Target, the diguanylate cyclase DgcN from Anaerotignum propionicum (possibly a single domain of it): MNRNGFQVDLEREYADVSGLGVLYFDLNNLKETNDKYGHAAGDALLRRIADVLRLICAQLKHAKCYRVGGDEFVLLLTQSTREALKYCAEMFGDCMDNHNQNETLPCSVAVGQAYSEGPCNPEMLVSQADHAMYRCKQMMKDL

Starting binder, a 113-residue nanobody: QVQLQESGGGLVQAGGSLRLSCAASGNTPILLAMGWYRQAPGKEREFVAAIRITGKANYADSVKGRFTISRDNAKNTVYLQMNSLKPEDTAVYYCASFGGSYWGQGTQVTVSS

The two are predicted to dock like this:
Amino acid sequence: MNRNGFQVDLEREYADVSGLGVLYFDLNNLKETNDKYGHAAGDALLRRIADVLRLICAQLKHAKCYRVGGDEFVLLLTQSTREALKYCAEMFGDCMDNHNQNETLPCSVAVGQAYSEGPCNPEMLVSQADHAMYRCKQMMKDL
Amino acid sequence: QVQLQESGGGLVQAGGSLRLSCAASGNTPILLAMGWYRQAPGKEREFVAAIRITGKANYADSVKGRFTISRDNAKNTVYLQMNSLKPEDTAVYYCASFGGSYWGQGTQVTVSS
Repeated sequence: MNRNGFQVDLEREYADVSGLGVLYFDLNNLKETNDKYGHAAGDALLRRIADVLRLICAQLKHAKCYRVGGDEFVLLLTQSTREALKYCAEMFGDCMDNHNQNETLPCSVAVGQAYSEGPCNPEMLVSQADHAMYRCKQMMKDL
Repeated sequence: QVQLQESGGGLVQAGGSLRLSCAASGNTPILLAMGWYRQAPGKEREFVAAIRITGKANYADSVKGRFTISRDNAKNTVYLQMNSLKPEDTAVYYCASFGGSYWGQGTQVTVSS
């Protein structure tokens, strides 16, 4: 799903839902990868993230994933708990770690999460996840 | 759609062993995590054990040291080896997928004194 479809869904399908969880993802070092290994390599990393997100969403009844920018993705989970969202983030990390063990190209992803048990403004919750993702990204650069 | 099928339940005497299996249907993608839950009559369903695609496992305190969860990723199947069974282990055992979205129909385990 592109950004326009994401915004439409937020306005129509996610307004005032309960148990809304958001994961926000950003592929680190895409420009560096493209510069060093070419755009086909960068595209392969983006496809890997998309494939992992599709695998996760295929196993959850109430999840949808979106590509919202060139290197940014969002997963929305409804009718969920804070624990289920946390577990979803851990499964993403496990899949990425498993793939990275057998690959020569680095694939590093910053992840932020936010959850609301009660009805909320979904755009605000996405913004919270985005801010958490950005802080994660800055911490990863300092290492 | 994920379809899960448990097997291996039955009647066993206290101190005995059983091995449960949970197979995902042949068209199901590799499951990221699978777990076992159990429910005794009149009680709430409780967590027993779970295993991730990486092989990392975690257990409820009541079964640690007695139960072992494992998985065969090629068969998309998870196992629960239950040793030193006690009457309080009597329950219907359910297999569940990652996130708790899909559940098997359950298999009865009965441990007699």

The site was a mostly helical surface of the target. One stretch supplied Val52, Leu55, Ile56, Ala58 and Gln59, followed by the loop residues Leu60 and Lys61. Another supplied Tyr87, Cys88, Glu90, Met91, Asp94, Cys95, Asn98 and His99. Numbering is sequential along each chain and follows no antibody scheme. All structures and outcomes here are predictions from a structural model, plausible but never measured. Each variant was built on the best design so far, the incumbent.

Binding was first evaluated for I30Y and L32I in CDR1 with F98Y and S101R in CDR3. The old residues had no assignable contacts, since the starting binder could not be placed reliably. The mutations were predicted to help binding, and the variant became the incumbent. Tyr30 lay against target Leu55 and Cys95 and hydrogen-bonded to His99. Ile32 settled among target Leu55, Ile56, Gln59, Met91 and Cys95, with a backbone hydrogen bond to Gln59. Tyr98 met target Leu60, Tyr87 and Met91, while Arg101 bonded to the backbone of Ala58 and Leu60. Covering this largely hydrophobic patch probably helped, though no mutation could be credited alone.

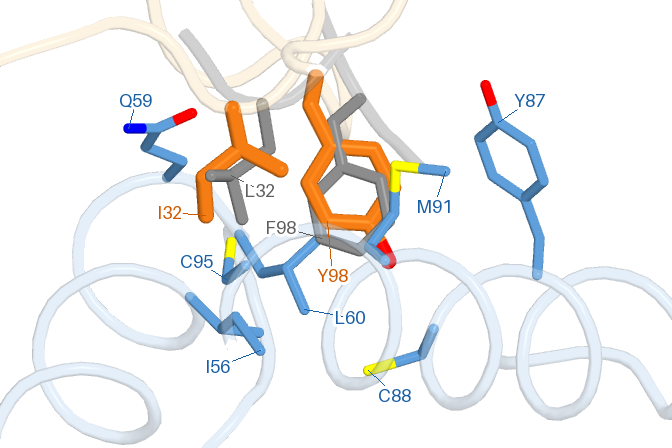
F98Y and L32I near target Ile56, Gln59, Tyr87 and Met91, with old side chains gray, new ones orange and target residues blue. Only one of the repeated predictions is pictured each time, with dashes for its possible hydrogen bonds; the discussion ignores those that don't recur across predictions.

Through P29G, Y98F and R101S, the binder lost a proline that grazed target Leu55 and regained its original CDR3, giving up the tyrosine and arginine just described. Its predicted affinity rose sharply, and all three mutations were carried forward. Phe98 kept the tyrosine's partners and added target Ile56 and Gln59, perhaps fitting better without a hydroxyl. Ser101 hydrogen-bonded to target Lys61, and binder Val2 and Tyr102 joined the interface. Gly29 still made little contact, so any benefit from it may have lain in loop flexibility.

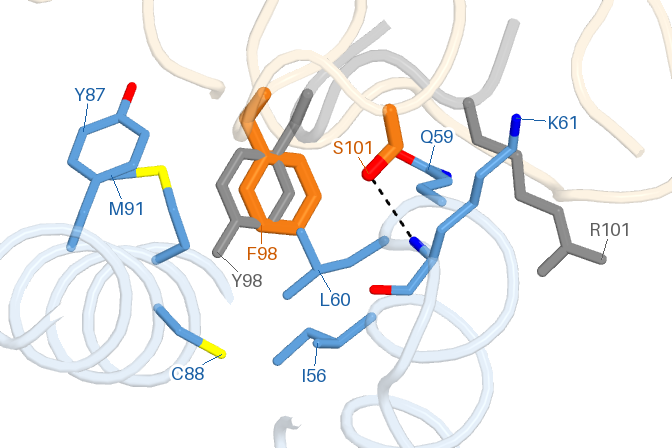
Y98F and R101S beside target Ile56, Gln59, Leu60, Lys61, Tyr87 and Met91.

A33I and G99W enlarged two small residues that skimmed target Tyr87, with Ala33 also near Met91 and Gly99 near Leu60. If the binder took both, the complex was expected to form far less readily. No dependable binding arrangement emerged, possibly because one or both side chains lacked room.

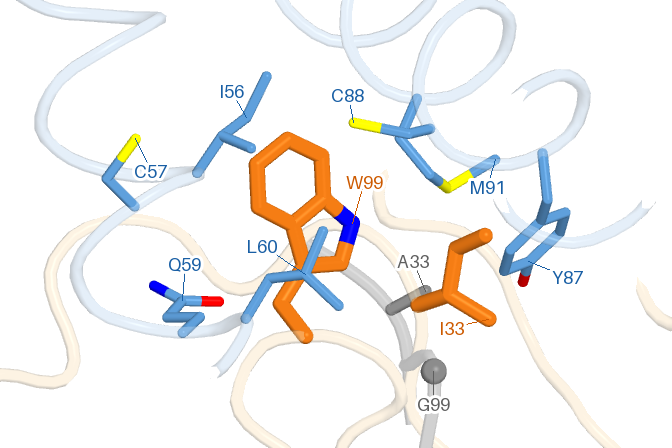
G99W and A33I laid onto the incumbent's pose, near target Leu60, Tyr87 and Met91.

Next came G29L and R52S. Gly29 only brushed target Leu55, whereas Arg52 in CDR2 formed salt bridges with target Glu90 and Asp94 and rested on Met91. The pair greatly worsened modelled binding and left the binder's position uncertain. Losing the charge pairing was a likely cause, although leucine may also have disturbed CDR1.

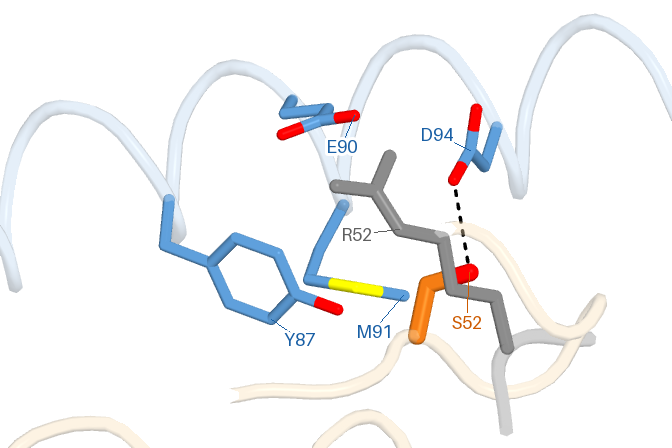
R52S beside target Tyr87, Glu90, Met91 and Asp94.

Another variant carried T28P, Y30Q, G99E and Y102F. Thr28 and Gly99 had only glancing contacts, Tyr30 engaged target Leu55, Cys95 and His99, and Tyr102 leaned on target Gln59 and Lys61. It was predicted to be a weaker binder than the incumbent. Gln30 retained only a backbone hydrogen bond to target Gln59, Pro28 had no lasting contact, and Phe98 left target Ile56. Phe102 preserved the tyrosine's packing, and Glu99 reached target Leu60, Ala84 and Tyr87, which apparently did not offset the losses.

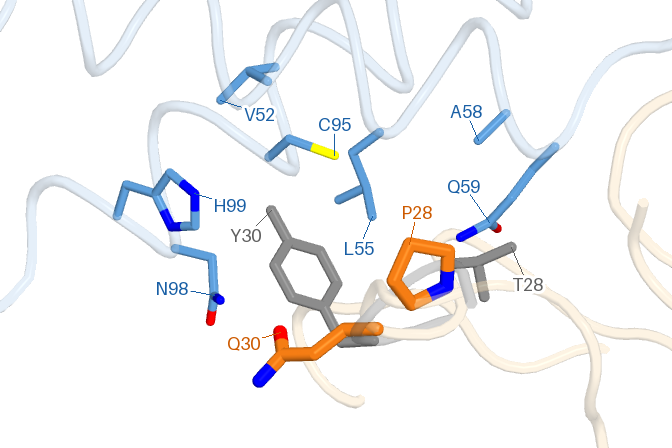
Y30Q and T28P near target Leu55, Gln59, Cys95 and His99.

Binding was evaluated for T28N, at the fringe of the interface, with I32V, which shortened the side chain seated in the target's hydrophobic patch. The pair was predicted to hurt binding badly. Asn28 remained marginal, while Val32 kept target Leu55, Gln59 and Cys95 but no longer reached Ile56 or Met91. Valine is just one carbon smaller, yet the resulting gap was the likeliest explanation.

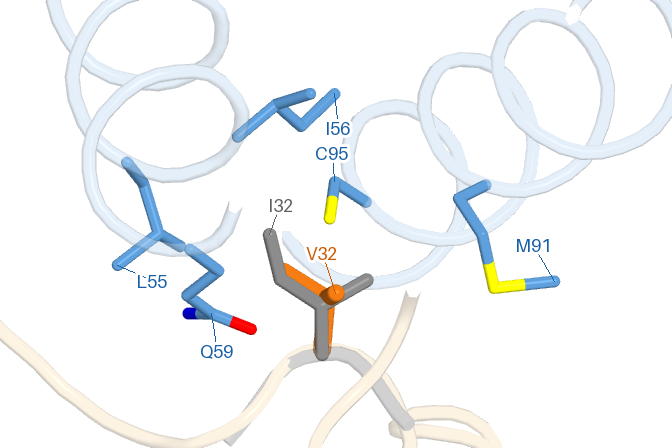
I32V among target Leu55, Ile56, Gln59, Met91 and Cys95.

The binder was then modified through I32Y, T54F and Y102P, replacing that same isoleucine, a threonine against target Asp94 and the tyrosine on target Gln59 and Lys61. Computed affinity fell steeply, and the model found no convincing placement. Either new aromatic ring could have crowded the interface, and proline could have bent CDR3.

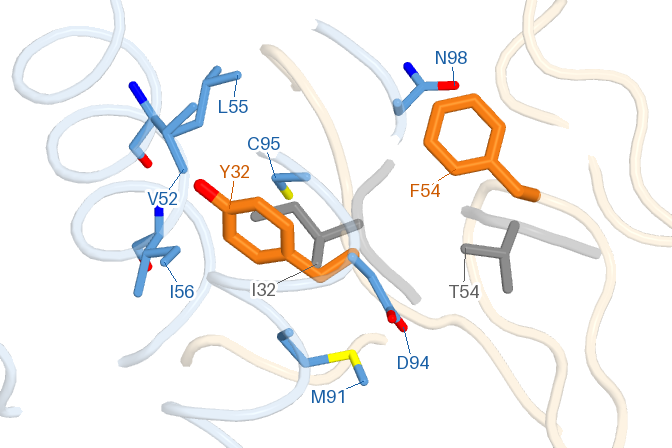
I32Y and T54F laid onto the incumbent's pose, near target Leu55, Ile56, Met91, Asp94 and Cys95.

Y30N, I53T and F98Y altered the tyrosine bonded to target His99, an isoleucine against target Asp94 and Asn98, and the phenylalanine spanning both stretches of the site. With these mutations, the complex was expected to form much less readily. Its geometry was too uncertain to assign contacts. Each mutation removed nonpolar surface or added a hydroxyl, which plausibly weakened packing.

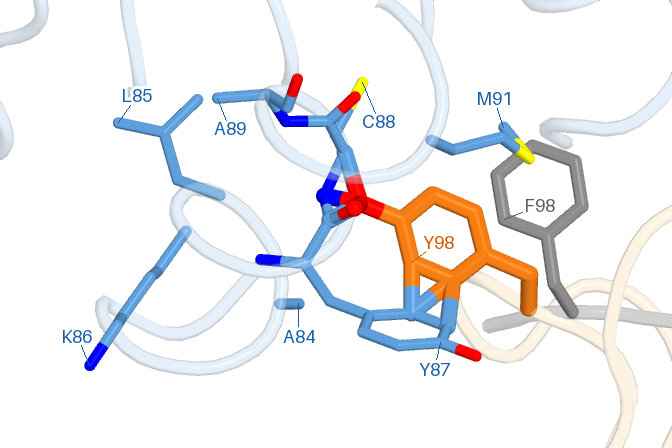
F98Y with target Ala84, Tyr87, Cys88 and Met91.

N58E and G99R changed a CDR2 asparagine with no stable target contact and the glycine that skirted target Leu60 and Tyr87. Together they greatly improved predicted binding, and the variant became the incumbent. Arg99 lay against target Tyr87, a pairing that can allow a cation–π interaction. Binder Ala33 now packed against target Tyr87 and Met91, and binder Val2 gained a backbone-to-backbone hydrogen bond with target Ala58, suggesting a snugger fit overall. Glu58 had no steady partner, so contacts could not explain any share it had in the gain.

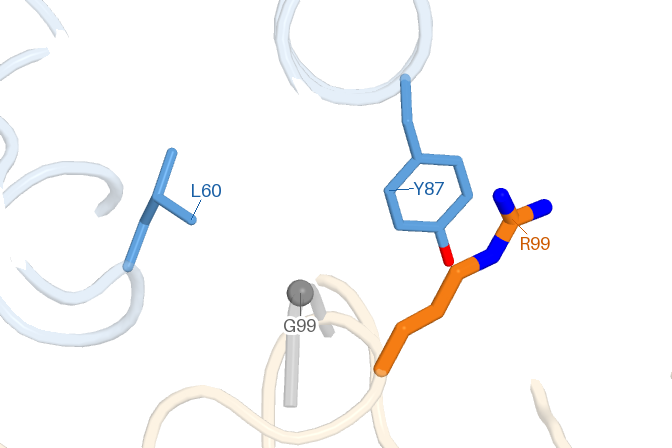
G99R beside target Leu60 and Tyr87.

G29D, I32L, T54W and Y102P replaced the glycine near target Leu55, the central isoleucine, the threonine on target Asp94 and the tyrosine along target Gln59, Leu60 and Lys61. Carrying them, the nanobody was predicted to bind far more weakly than the incumbent. It had no well-defined position on the target, so the effects of added charge, added bulk and altered shape could not be separated.

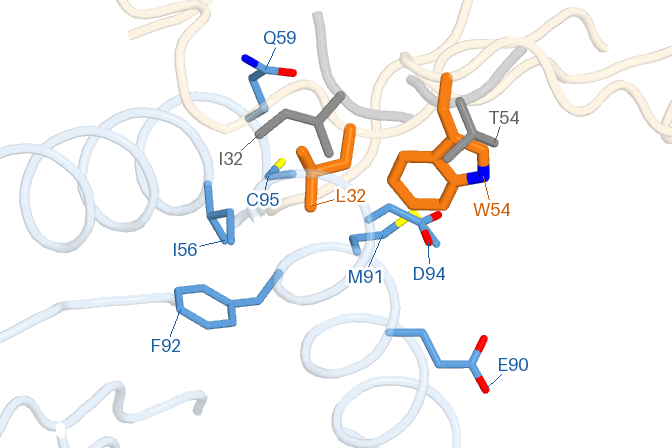
I32L and T54W laid onto the incumbent's pose, near target Ile56, Met91, Asp94 and Cys95.

Binding was evaluated for A33G and Y102W, where the alanine touched target Tyr87 and Met91 and the tyrosine covered target Gln59 through Lys61. The mutations severely hurt modelled binding, and no reliable complex resulted. Glycine removed a packing methyl group and may have loosened CDR1, while tryptophan may have fitted the target loop poorly.

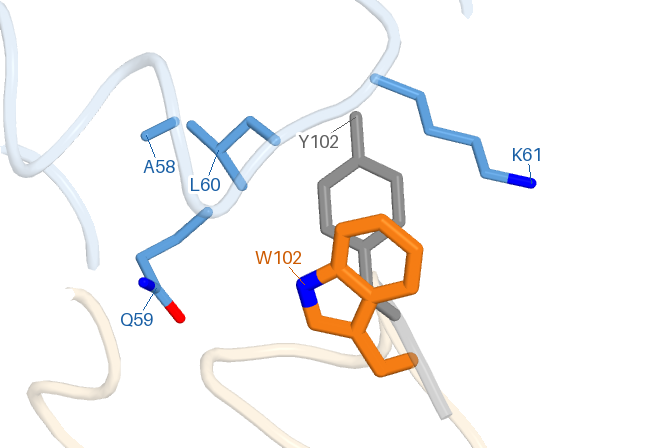
Y102W beside target Ala58, Gln59, Leu60 and Lys61.

Through R52K, T54S, S101P and Y102H, both flanks of the interface were modified. Arg52 and Thr54 faced the target's acidic edge around Asp94, while Ser101 and Tyr102 held its Leu60–Lys61 loop. Predicted affinity dropped greatly, with no trustworthy pose. Lysine keeps arginine's charge but may bridge two carboxylates less well, and proline restricts the backbone and lacks serine's hydroxyl. Any of the four could have contributed.

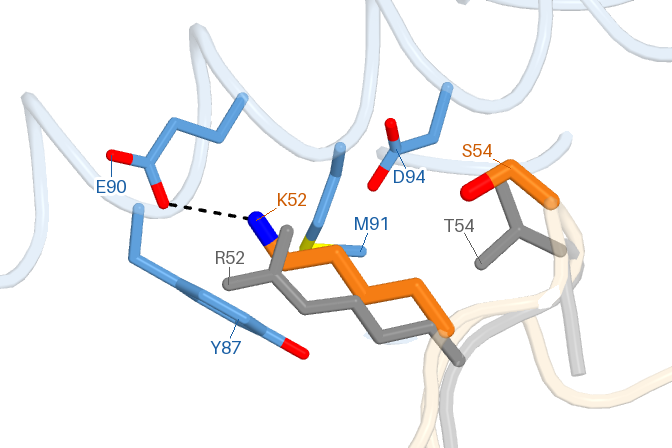
R52K and T54S near target Glu90, Met91 and Asp94.

Y30I, I32L, I53F and R99P replaced the two CDR1 residues on target Leu55 and Cys95, the isoleucine against target Asp94, Cys95 and Asn98, and the arginine on target Tyr87. If the binder underwent all four, the complex was expected to form far less readily. Leu32 and Phe53 kept their predecessors' partners, but Ile30 retained only its backbone bond, and Pro99 touched target Leu60 and Cys88 instead of Tyr87. Binder Val2 lost its hold, and Ala33 left target Met91. The contacts thus pointed toward positions 30 and 99, without clearing the others.

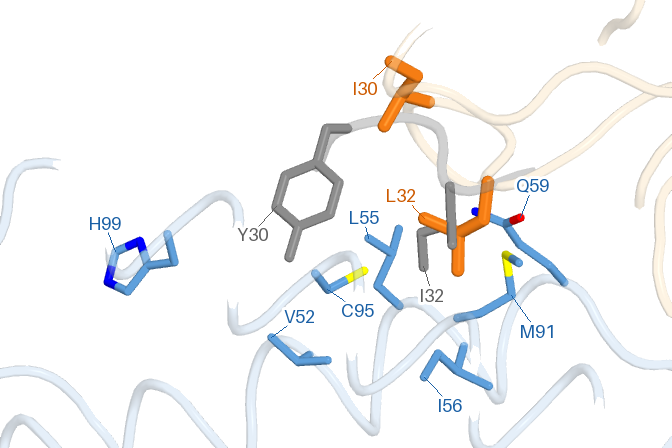
I32L and Y30I among target Leu55, Ile56, Gln59, Met91, Cys95 and His99.

Next were N27Q, Y30M and R99I, at an asparagine that grazed target Leu55, the tyrosine on target Leu55, Cys95 and His99, and the arginine on target Tyr87. They greatly worsened predicted binding. Gln27 reached target Gln59 and Ile99 met target Ala84 and Tyr87, but Met30 kept only the backbone bond. Hydrogen bonds from binder Val2 and Ser97 also disappeared. The new packing apparently could not replace these bonds and the tyrosine's contacts.

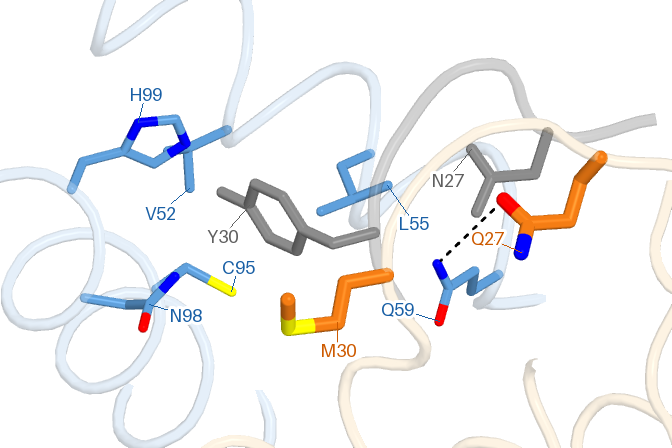
Y30M and N27Q near target Leu55, Gln59, Cys95 and His99.

L31I, I32L and S101D changed a leucine in slight contact with target Gln59, the central isoleucine and the serine bonded to the backbone of target Lys61. Carrying these, the variant was modelled as a much weaker binder than the incumbent and could not be positioned reliably. Altered branching in CDR1 may have spoiled the fit, and a negative charge near the target's lysine evidently did not rescue it.

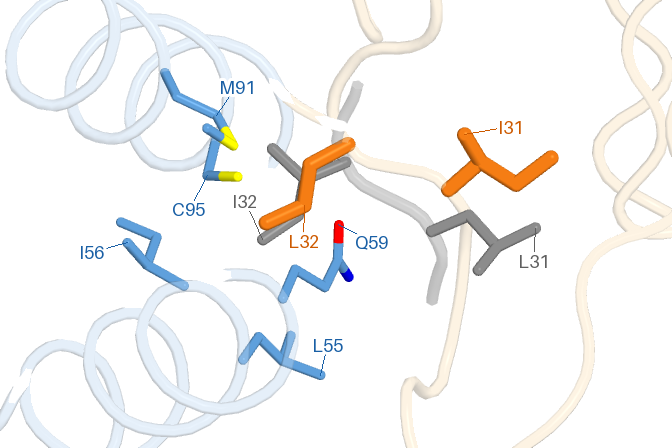
I32L and L31I beside target Leu55, Ile56, Gln59, Met91 and Cys95.

Binding was evaluated for I32L with R99N, replacing the isoleucine that bridged both stretches of the site and the arginine on target Tyr87. The pair was predicted to hurt binding greatly. Leu32 lost target Met91 and Cys95, and Asn99 traded Tyr87 for Leu60 and Ala84, hydrogen-bonding to the latter's backbone. Binder Val2, Tyr30 and Ala33 also lost contacts. Because leucine had reached the whole patch in an earlier variant, its poorer fit here probably depended on the accompanying residues.

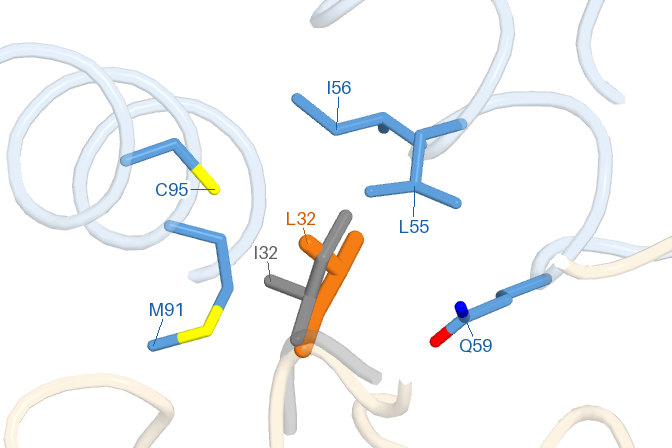
I32L among target Leu55, Ile56, Gln59, Met91 and Cys95.

Through Y30F and F98Y, the binder lost a hydroxyl from the ring bonded to target His99 and gained one on the ring amid target Ile56, Leu60, Tyr87 and Met91. Computed affinity fell sharply, leaving no clear binding mode. Tyr98 had been compatible with a defined complex in the first variant, so loss of the His99 bond may have mattered, alone or together with the added polarity.

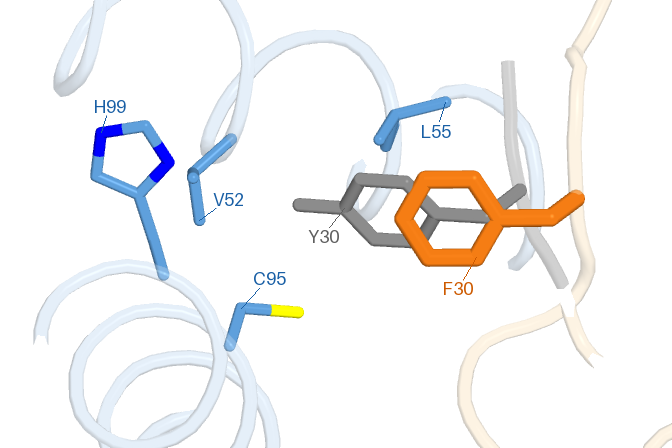
Y30F beside target Val52, Leu55, Cys95 and His99.

A33T and Y102N replaced the alanine against target Tyr87 and Met91 and the tyrosine along target Gln59 through Lys61. With both, the complex was expected to form much less readily, and the model settled on no credible arrangement. Threonine may have been too bulky or polar for the alanine's niche, and asparagine offered much less packing surface than a ring.

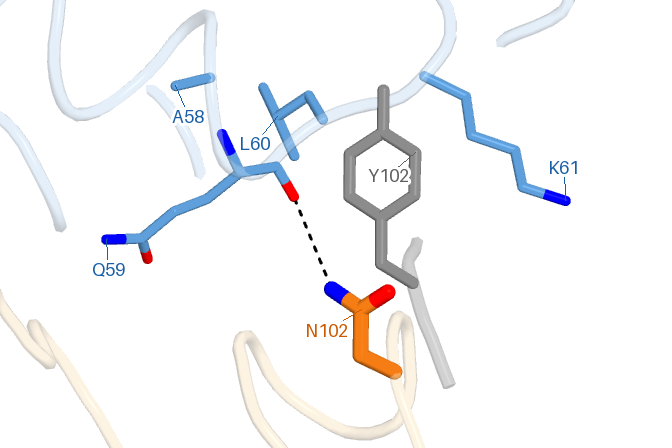
Y102N beside target Ala58, Gln59, Leu60 and Lys61.

The best design overall was the variant that introduced N58E and G99R, which also carried P29G, I30Y and L32I. It had a confidently modelled interface and was predicted to bind far better than the starting nanobody.

Its sequence: QVQLQESGGGLVQAGGSLRLSCAASGNTGYLIAMGWYRQAPGKEREFVAAIRITGKAEYADSVKGRFTISRDNAKNTVYLQMNSLKPEDTAVYYCASFRGSYWGQGTQVTVSS

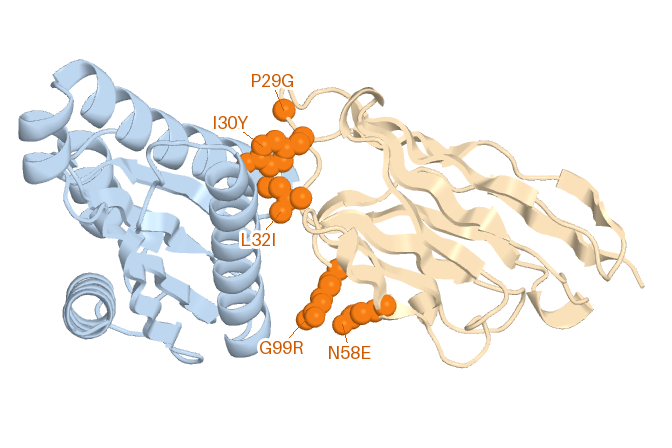
The whole final complex, with the target pale blue, the binder pale orange and side chains that differ from the start as orange spheres.

The predictions favored a closely fitted hydrophobic center: Ile32 spanning target Leu55, Ile56, Met91 and Cys95, Phe98 reaching from Ile56 and Leu60 to Tyr87, and a small Ala33 against Tyr87 and Met91. At binder position 30 they favored tyrosine, which combined ring packing with a hydrogen bond to target His99. Around that center, Arg52 paired with target Glu90 and Asp94, Ile53 and Thr54 rested on Asp94, and Arg99 lay on Tyr87. Binder Val2, Ser97, Ser101 and Tyr102 held the target from Ala58 to Lys61 through packing and hydrogen bonds to its backbone.

The predictions disfavored variants that replaced Ile32, even with valine or leucine, resized Ala33, or gave up Tyr30, Tyr102 or either of those arginines. Phenylalanine was preferred over tyrosine at 98, and every variant with a proline in CDR3 fared poorly. Because mutations always came in groups, these preferences remained inferences, best supported where specific contacts were gained or lost.